The target, a bacterial STAS domain-containing protein: MLKVTEIVNEGNKVELKLEGRIVGSCVNYLQEVCLEFYEKDLDELLLDFSGVRYVEPDGVKMLKSLMEDKVRIKNCPIFIDELLKNHI

The starting design, a 72-residue minibinder: NSIAKAKTPIELLDAIISILEDVAREQGHEYAKIQAEIFKKLKKRALKRGGKVPKSDVQNFKNFAEDFLDSL

Predicted structure:
Amino acid sequence: MLKVTEIVNEGNKVELKLEGRIVGSCVNYLQEVCLEFYEKDLDELLLDFSGVRYVEPDGVKMLKSLMEDKVRIKNCPIFIDELLKNHI
Amino acid sequence: NSIAKAKTPIELLDAIISILEDVAREQGHEYAKIQAEIFKKLKKRALKRGGKVPKSDVQNFKNFAEDFLDSL
């Protein structure tokens, strides 16, 4: 189960807080949420990972793709941060 | 289990690495192998800092271990 909460929406900056696990259908759900913001003229989509417990392989691949564009991550658990770095 | 019995951050990291390596070897689990290497890197980093790990990192390691074990 993954909960996504919009914390900030200032037009060119959006911040979403994530809580739970990025697994199964939640991978596609998170991607769809992020892509909806891509239709806006924004500089950055910031994901707060402080509540993220686990990311499955499909989730890692999806996140890396989004981070090539406007997605940035804050408060990432160190083992997830290393996982995201080691495949690039 | 060995996760619950860990008294130090290094003991916790050792327990996590051991479980991940066993699963990687016994089940051919590629993701467990990748995770084991990451936690080994984190153990080396902690040892350079005198075995100290921030409390939030310790909690995140415990959360990972719990969720990983539940997924088996």

The site on the target has a hydrophobic patch formed by P77, I78, F79, I80 and L83, with acidic E82 at its edge. Beside it lie the stretch from R53 to P57 and another arginine, R21. The binder meets this surface with its second and third helices.

Each step makes one or more substitutions in the parent, the best design so far. All structures and outcomes here come from computational prediction, not from measurement.

## Step 1: L42Y

Is the effect of L42Y on affinity positive, negative or null? Strongly negative, by prediction. In helix 2, the binder's L42 rests against target I78 and F79, while tyrosine keeps only I78. The salt bridge from binder R45 to target E82 also disappears. The larger, more polar ring probably fits this hydrophobic spot poorly, and leucine stays.

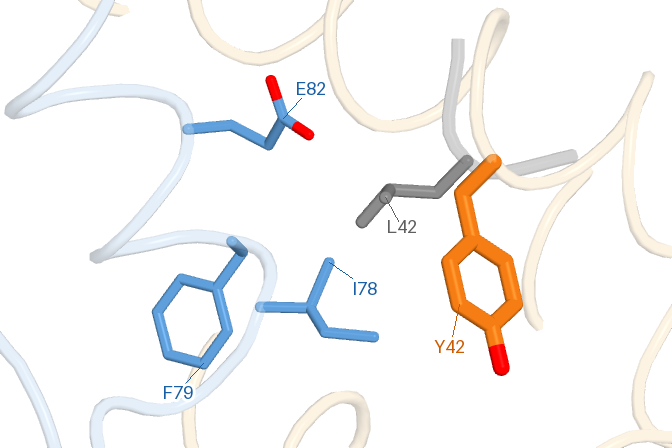
L42Y beside target I78, F79 and E82, with the old side chain in gray, the new one in orange and target residues in blue. Dashes in these pictures mark polar contacts in a single prediction; a bond that most other predictions lack is treated as absent in the text.

## Step 2: A65V

How would A65V change the binder's engagement with the target? It strengthens predicted engagement, and this variant becomes the parent. Neither residue at this helix 3 position makes steady contact with the target. Elsewhere, binder Q35 now meets target L83, R45 meets I78, and D67 meets Y54. Valine may act indirectly, by adjusting how the helices sit.

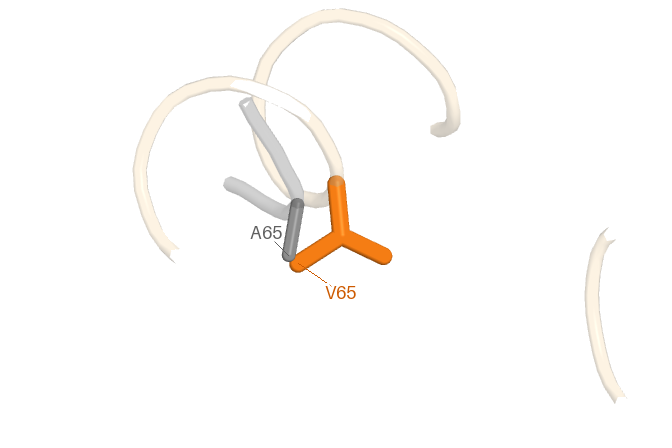
A65V, with no target residue near enough to draw.

## Step 3: K44R

What happens to binding when the binder carries K44R? It is predicted to stay about level, so the parent is kept. One positive side chain replaces another in helix 2, and neither engages the target, which probably explains the indifference.

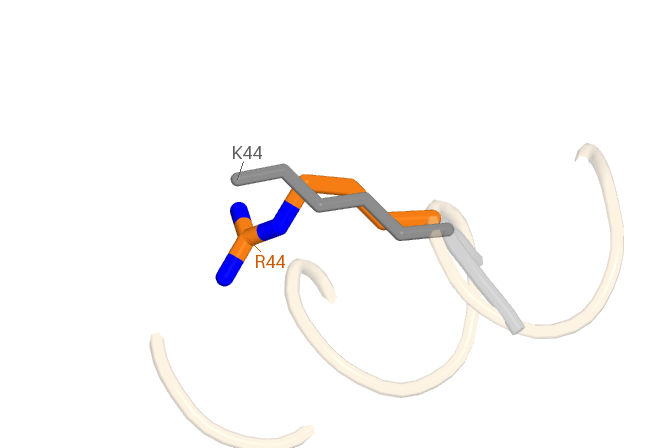
K44R, with no target residue within drawing range.

## Step 4: F68M

Is binding enhanced by F68M? No, it is predicted to diminish. The binder's F68, in helix 3, lies against target Y54, whereas methionine finds no lasting partner there. Binder D67 loses its contact with that tyrosine too. A flat aromatic ring seems to suit it better than a flexible chain, and F68 remains.

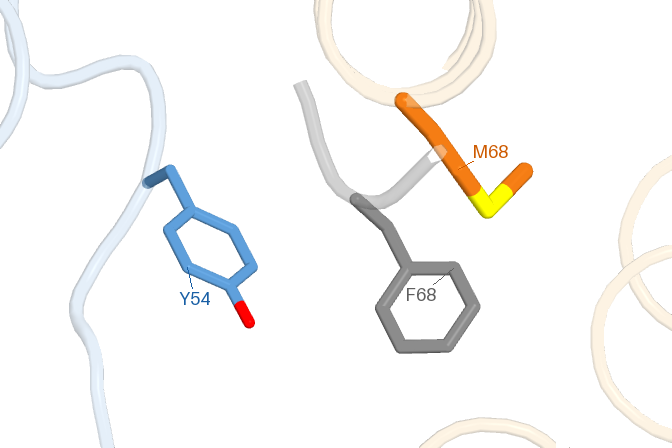
F68M beside target Y54.

## Step 5: I38L, L42Y and F64L

Does the design bind better or worse than the parent after I38L, L42Y and F64L? Far worse, the prediction says, and the set is dropped. The original residues together cover target Y54, I78, F79, E82 and L83. The variant cannot be placed reliably on the target, so there are no new contacts to read. L42Y was harmful alone and may contribute here.

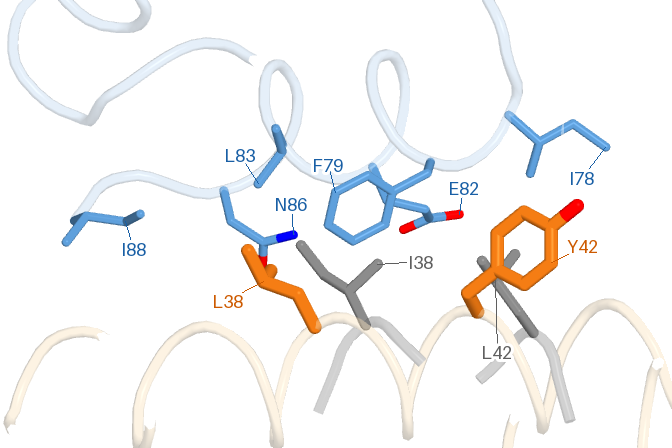
I38L and L42Y near target I78, F79, E82 and L83.

## Step 6: I19T, H29N and I38V

Do I19T, H29N and I38V have a positive, negative or null effect on affinity? The computed effect is positive, and all three join A65V in the parent. Binder positions 19, in helix 1, and 29, in a loop, have no steady target contact before or after. In helix 2, V38 keeps the parent's contacts with target E82 and L83 and adds F79. Binder Q35 shifts from target L83 to F79, and binder Y31 picks up target Y54, although binder E66 loses its salt bridge to target R53. The smaller valine may let the helix settle more snugly, but no single substitution can be credited.

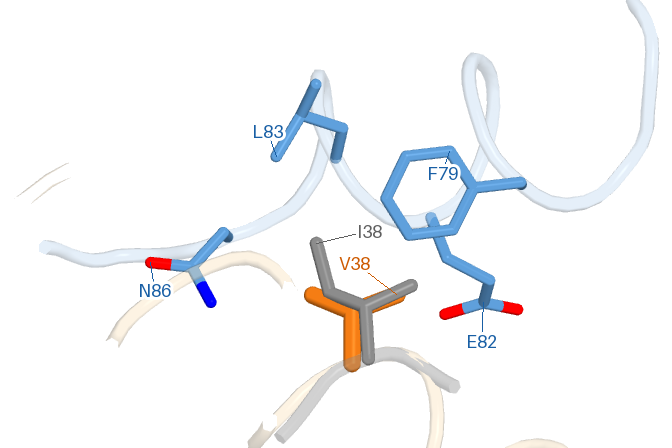
I38V among target F79, E82, L83 and N86.

## Step 7: Y31F, F39I and F64Y

How would Y31F, F39I and F64Y change engagement? They greatly weaken it in the model, and the parent stands. Without its hydroxyl, binder residue 31 loses a hydrogen bond to the backbone of target V55, along with contacts to Y54 and E56. The binder's new Y64 bonds to that same backbone, and I39 still touches target F79. Moving the hydroxyl from helix 2 to helix 3 may be a poor trade, though the loss of the ring at 39 could also matter.

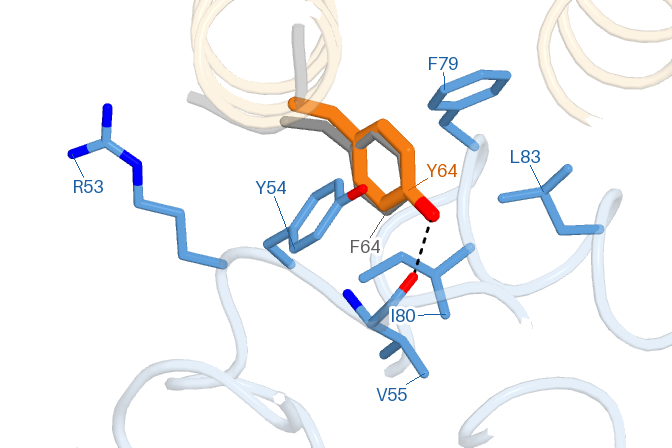
F64Y with target R53, Y54, V55, F79, I80 and L83.

## Step 8: V38T, R45K and D57E

What happens to binding with V38T, R45K and D57E? It is expected to stay roughly level, and none is carried forward. Threonine, shaped much like valine, keeps the same target neighbors. Lysine preserves the salt bridge to target E82 but sits near the like charge of target K85. Glutamate reaches target P77 and hydrogen-bonds to the backbone of I78. Gains and costs may cancel, or each may simply be small.

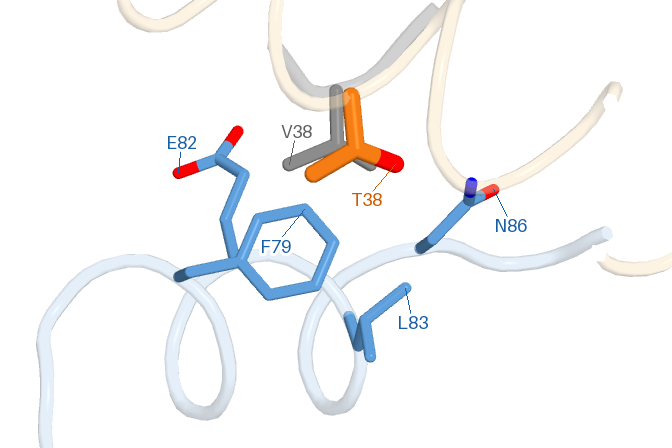
V38T facing target F79, E82, L83 and N86.

## Step 9: Y31W, R45K and D67V

Is binding enhanced by Y31W, R45K and D67V? No, predicted binding falls sharply, so the parent is retained. Tryptophan hydrogen-bonds to target Y54 but gives up the backbone bond to V55. Valine touches target R21 and R53, yet cannot form the salt bridges that aspartate makes with both. Since K45 still pairs with target E82 and appeared in the neutral step 8, the other two substitutions are the likelier causes.

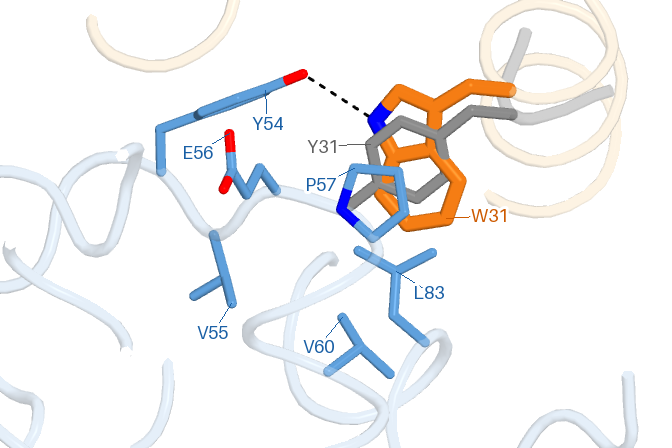
Y31W against target Y54, V55, E56, P57, V60 and L83.

## Step 10: Y31F, F39I and R45E

Is this a better or worse binder after Y31F, F39I and R45E? It is predicted to bind worse, and the set is discarded. Binder F31 again lacks the bond to target V55, while I39 stays on target F79. R45E puts a negative charge where a positive one paired with target E82, and that contact vanishes. Either lost polar interaction could contribute, as could the smaller side chain at 39.

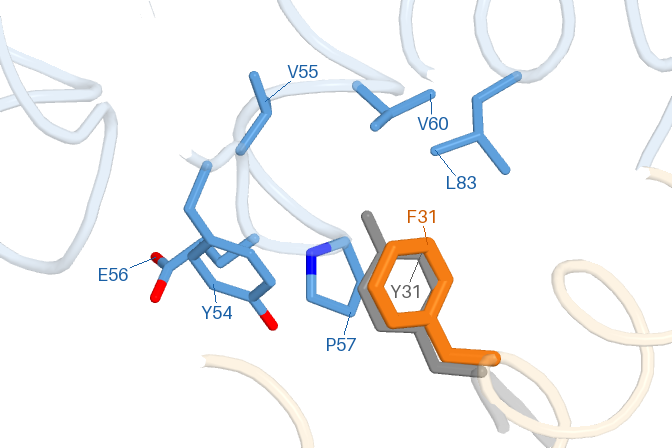
Y31F alongside target Y54, V55, E56, P57, V60 and L83.

## Step 11: F68M

In the present parent, is the effect of F68M on affinity positive, negative or null? The modelled effect is strongly negative, and phenylalanine stays. As in step 4, methionine gives up the contact with target Y54. This time binder Q35 and F61 also leave target F79, suggesting that the ring helps position the wider interface.

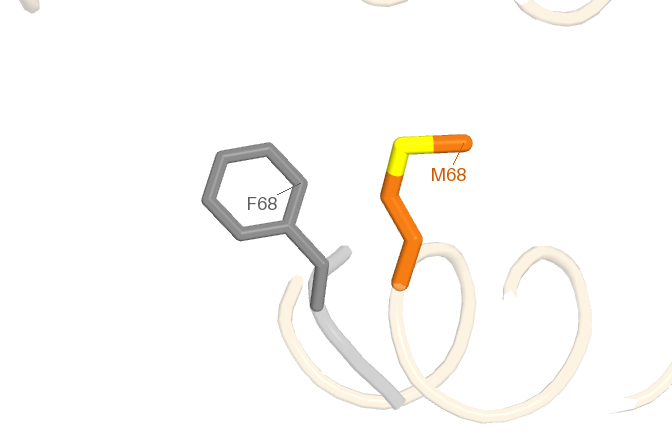
F68M, with the old binder laid onto the new pose and no target residue close enough to draw.

## Step 12: Q35L

How would Q35L change engagement with the target? It leaves predicted engagement essentially unchanged, so the parent keeps glutamine. In helix 2, leucine holds the contact with target F79 and adds L83. A hydrophobic side chain looks suited to those neighbors, and the contacts do not explain why it brings no clear gain.

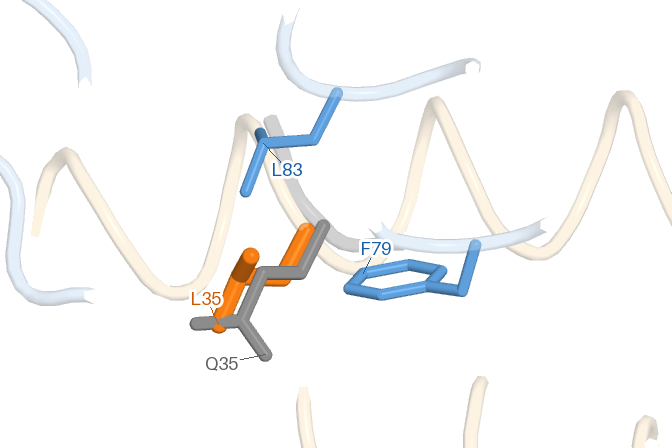
Q35L next to target F79 and L83.

## Step 13: F64L

What happens to binding when the binder carries F64L? It is predicted to deteriorate greatly, and F64 is kept. From helix 3, the phenylalanine spans target Y54, F79, I80 and L83, while leucine reaches only Y54 and F79. Binder N60 also leaves target P77, and N63 loses its hydrogen bond to target R53. Leucine is probably too small to fill this hollow, which may also bear on step 5.

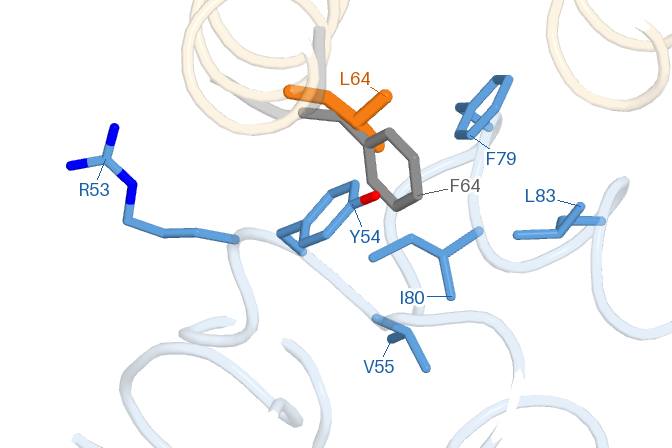
F64L amid target R53, Y54, V55, F79, I80 and L83.

## Step 14: Y31W, F39M and F64K

Is binding enhanced by Y31W, F39M and F64K? No, computed binding is much diminished, and the parent stands. The three original rings cover the target from Y54 across to F79 and L83. No dependable bound arrangement emerges for the variant. Putting a charged lysine into the hydrophobic hollow is a plausible cost, but its share cannot be separated from the others.

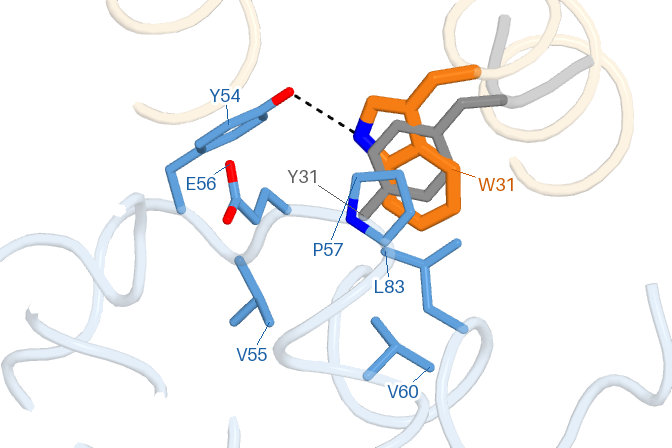
Y31W near target Y54, V55, E56, P57, V60 and L83.

## Step 15: Y31V, V38R and N63F

Does the design bind better or worse after Y31V, V38R and N63F? Far worse, by prediction, so none is adopted. In the parent, Y31 and N63 hydrogen-bond to target V55 and R53 respectively, and V38 nestles against target F79, E82 and L83. The variant's placement is too uncertain to interpret. On chemical grounds, valine and phenylalanine side chains cannot make those bonds, and arginine may be too bulky at 38.

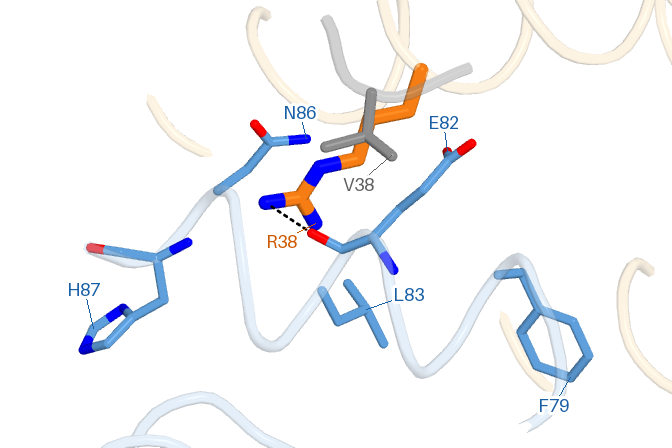
V38R with target F79, E82, L83, N86 and H87.

## Step 16: L42F, D57Q and N60T

Is the effect of L42F, D57Q and N60T on affinity positive, negative or null? Negative in the prediction, and the parent is unchanged. Binder F42 still meets target I78 and F79, and Q57 still meets I78, but T60 loses the contact with target P77. That loss, the removed charge at 57 or crowding by another ring at 42 could each play a part.

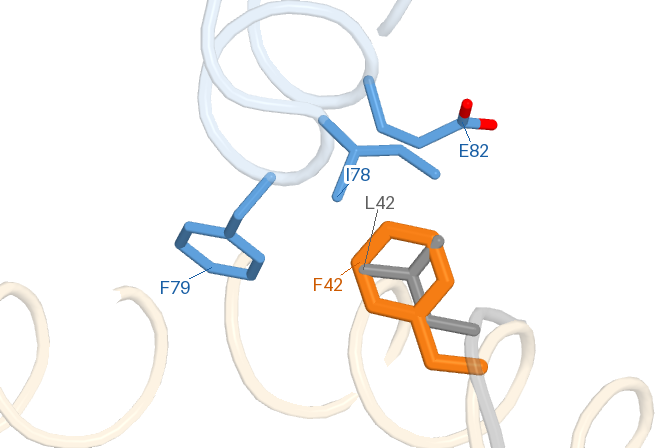
L42F beside target I78, F79 and E82.

## The resulting design

The best design overall carries I19T, H29N, I38V and A65V: NSIAKAKTPIELLDAIISTLEDVAREQGNEYAKIQAEVFKKLKKRALKRGGKVPKSDVQNFKNFVEDFLDSL

It is predicted to bind far better than the starting design, and its interface is modelled with confidence.

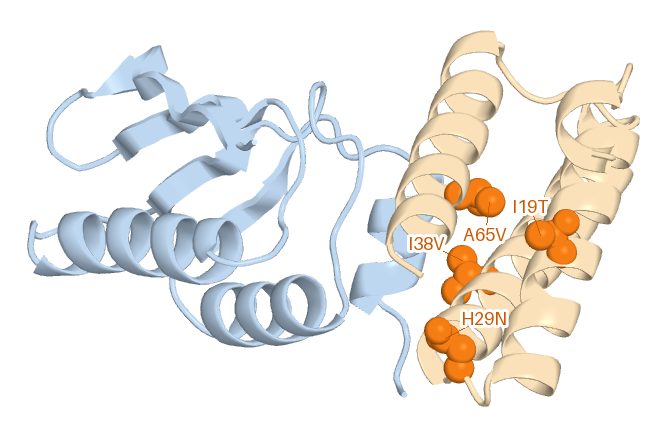
The whole final complex, with the target in pale blue, the binder in pale orange and side chains that differ from the start as orange spheres.

## What this target wants

The predictions favor a closely fitted hydrophobic center. Single substitutions give the clearest evidence: the binder does better with phenylalanine at 64 to span target Y54, F79, I80 and L83, phenylalanine at 68 against target Y54, and leucine at 42 against target I78 and F79. Valine at 65 helps without steady contact of its own.

Combined substitutions suggest, less firmly, keeping binder Y31 for its hydrogen bond to the backbone of target V55, F39 on target F79, and a small branched residue at 38. At the rim they favor complementary charges, with aspartate at binder 67 facing target R21 and R53, and a positive residue at binder 45 facing target E82.

The binder tolerates leucine at 35 and arginine at 44. The predictions argue against tyrosine at 42 and against swapping the rings at 64 and 68 for slimmer chains, and they advise caution about removing the hydroxyl at 31 or breaking the rim's salt bridges.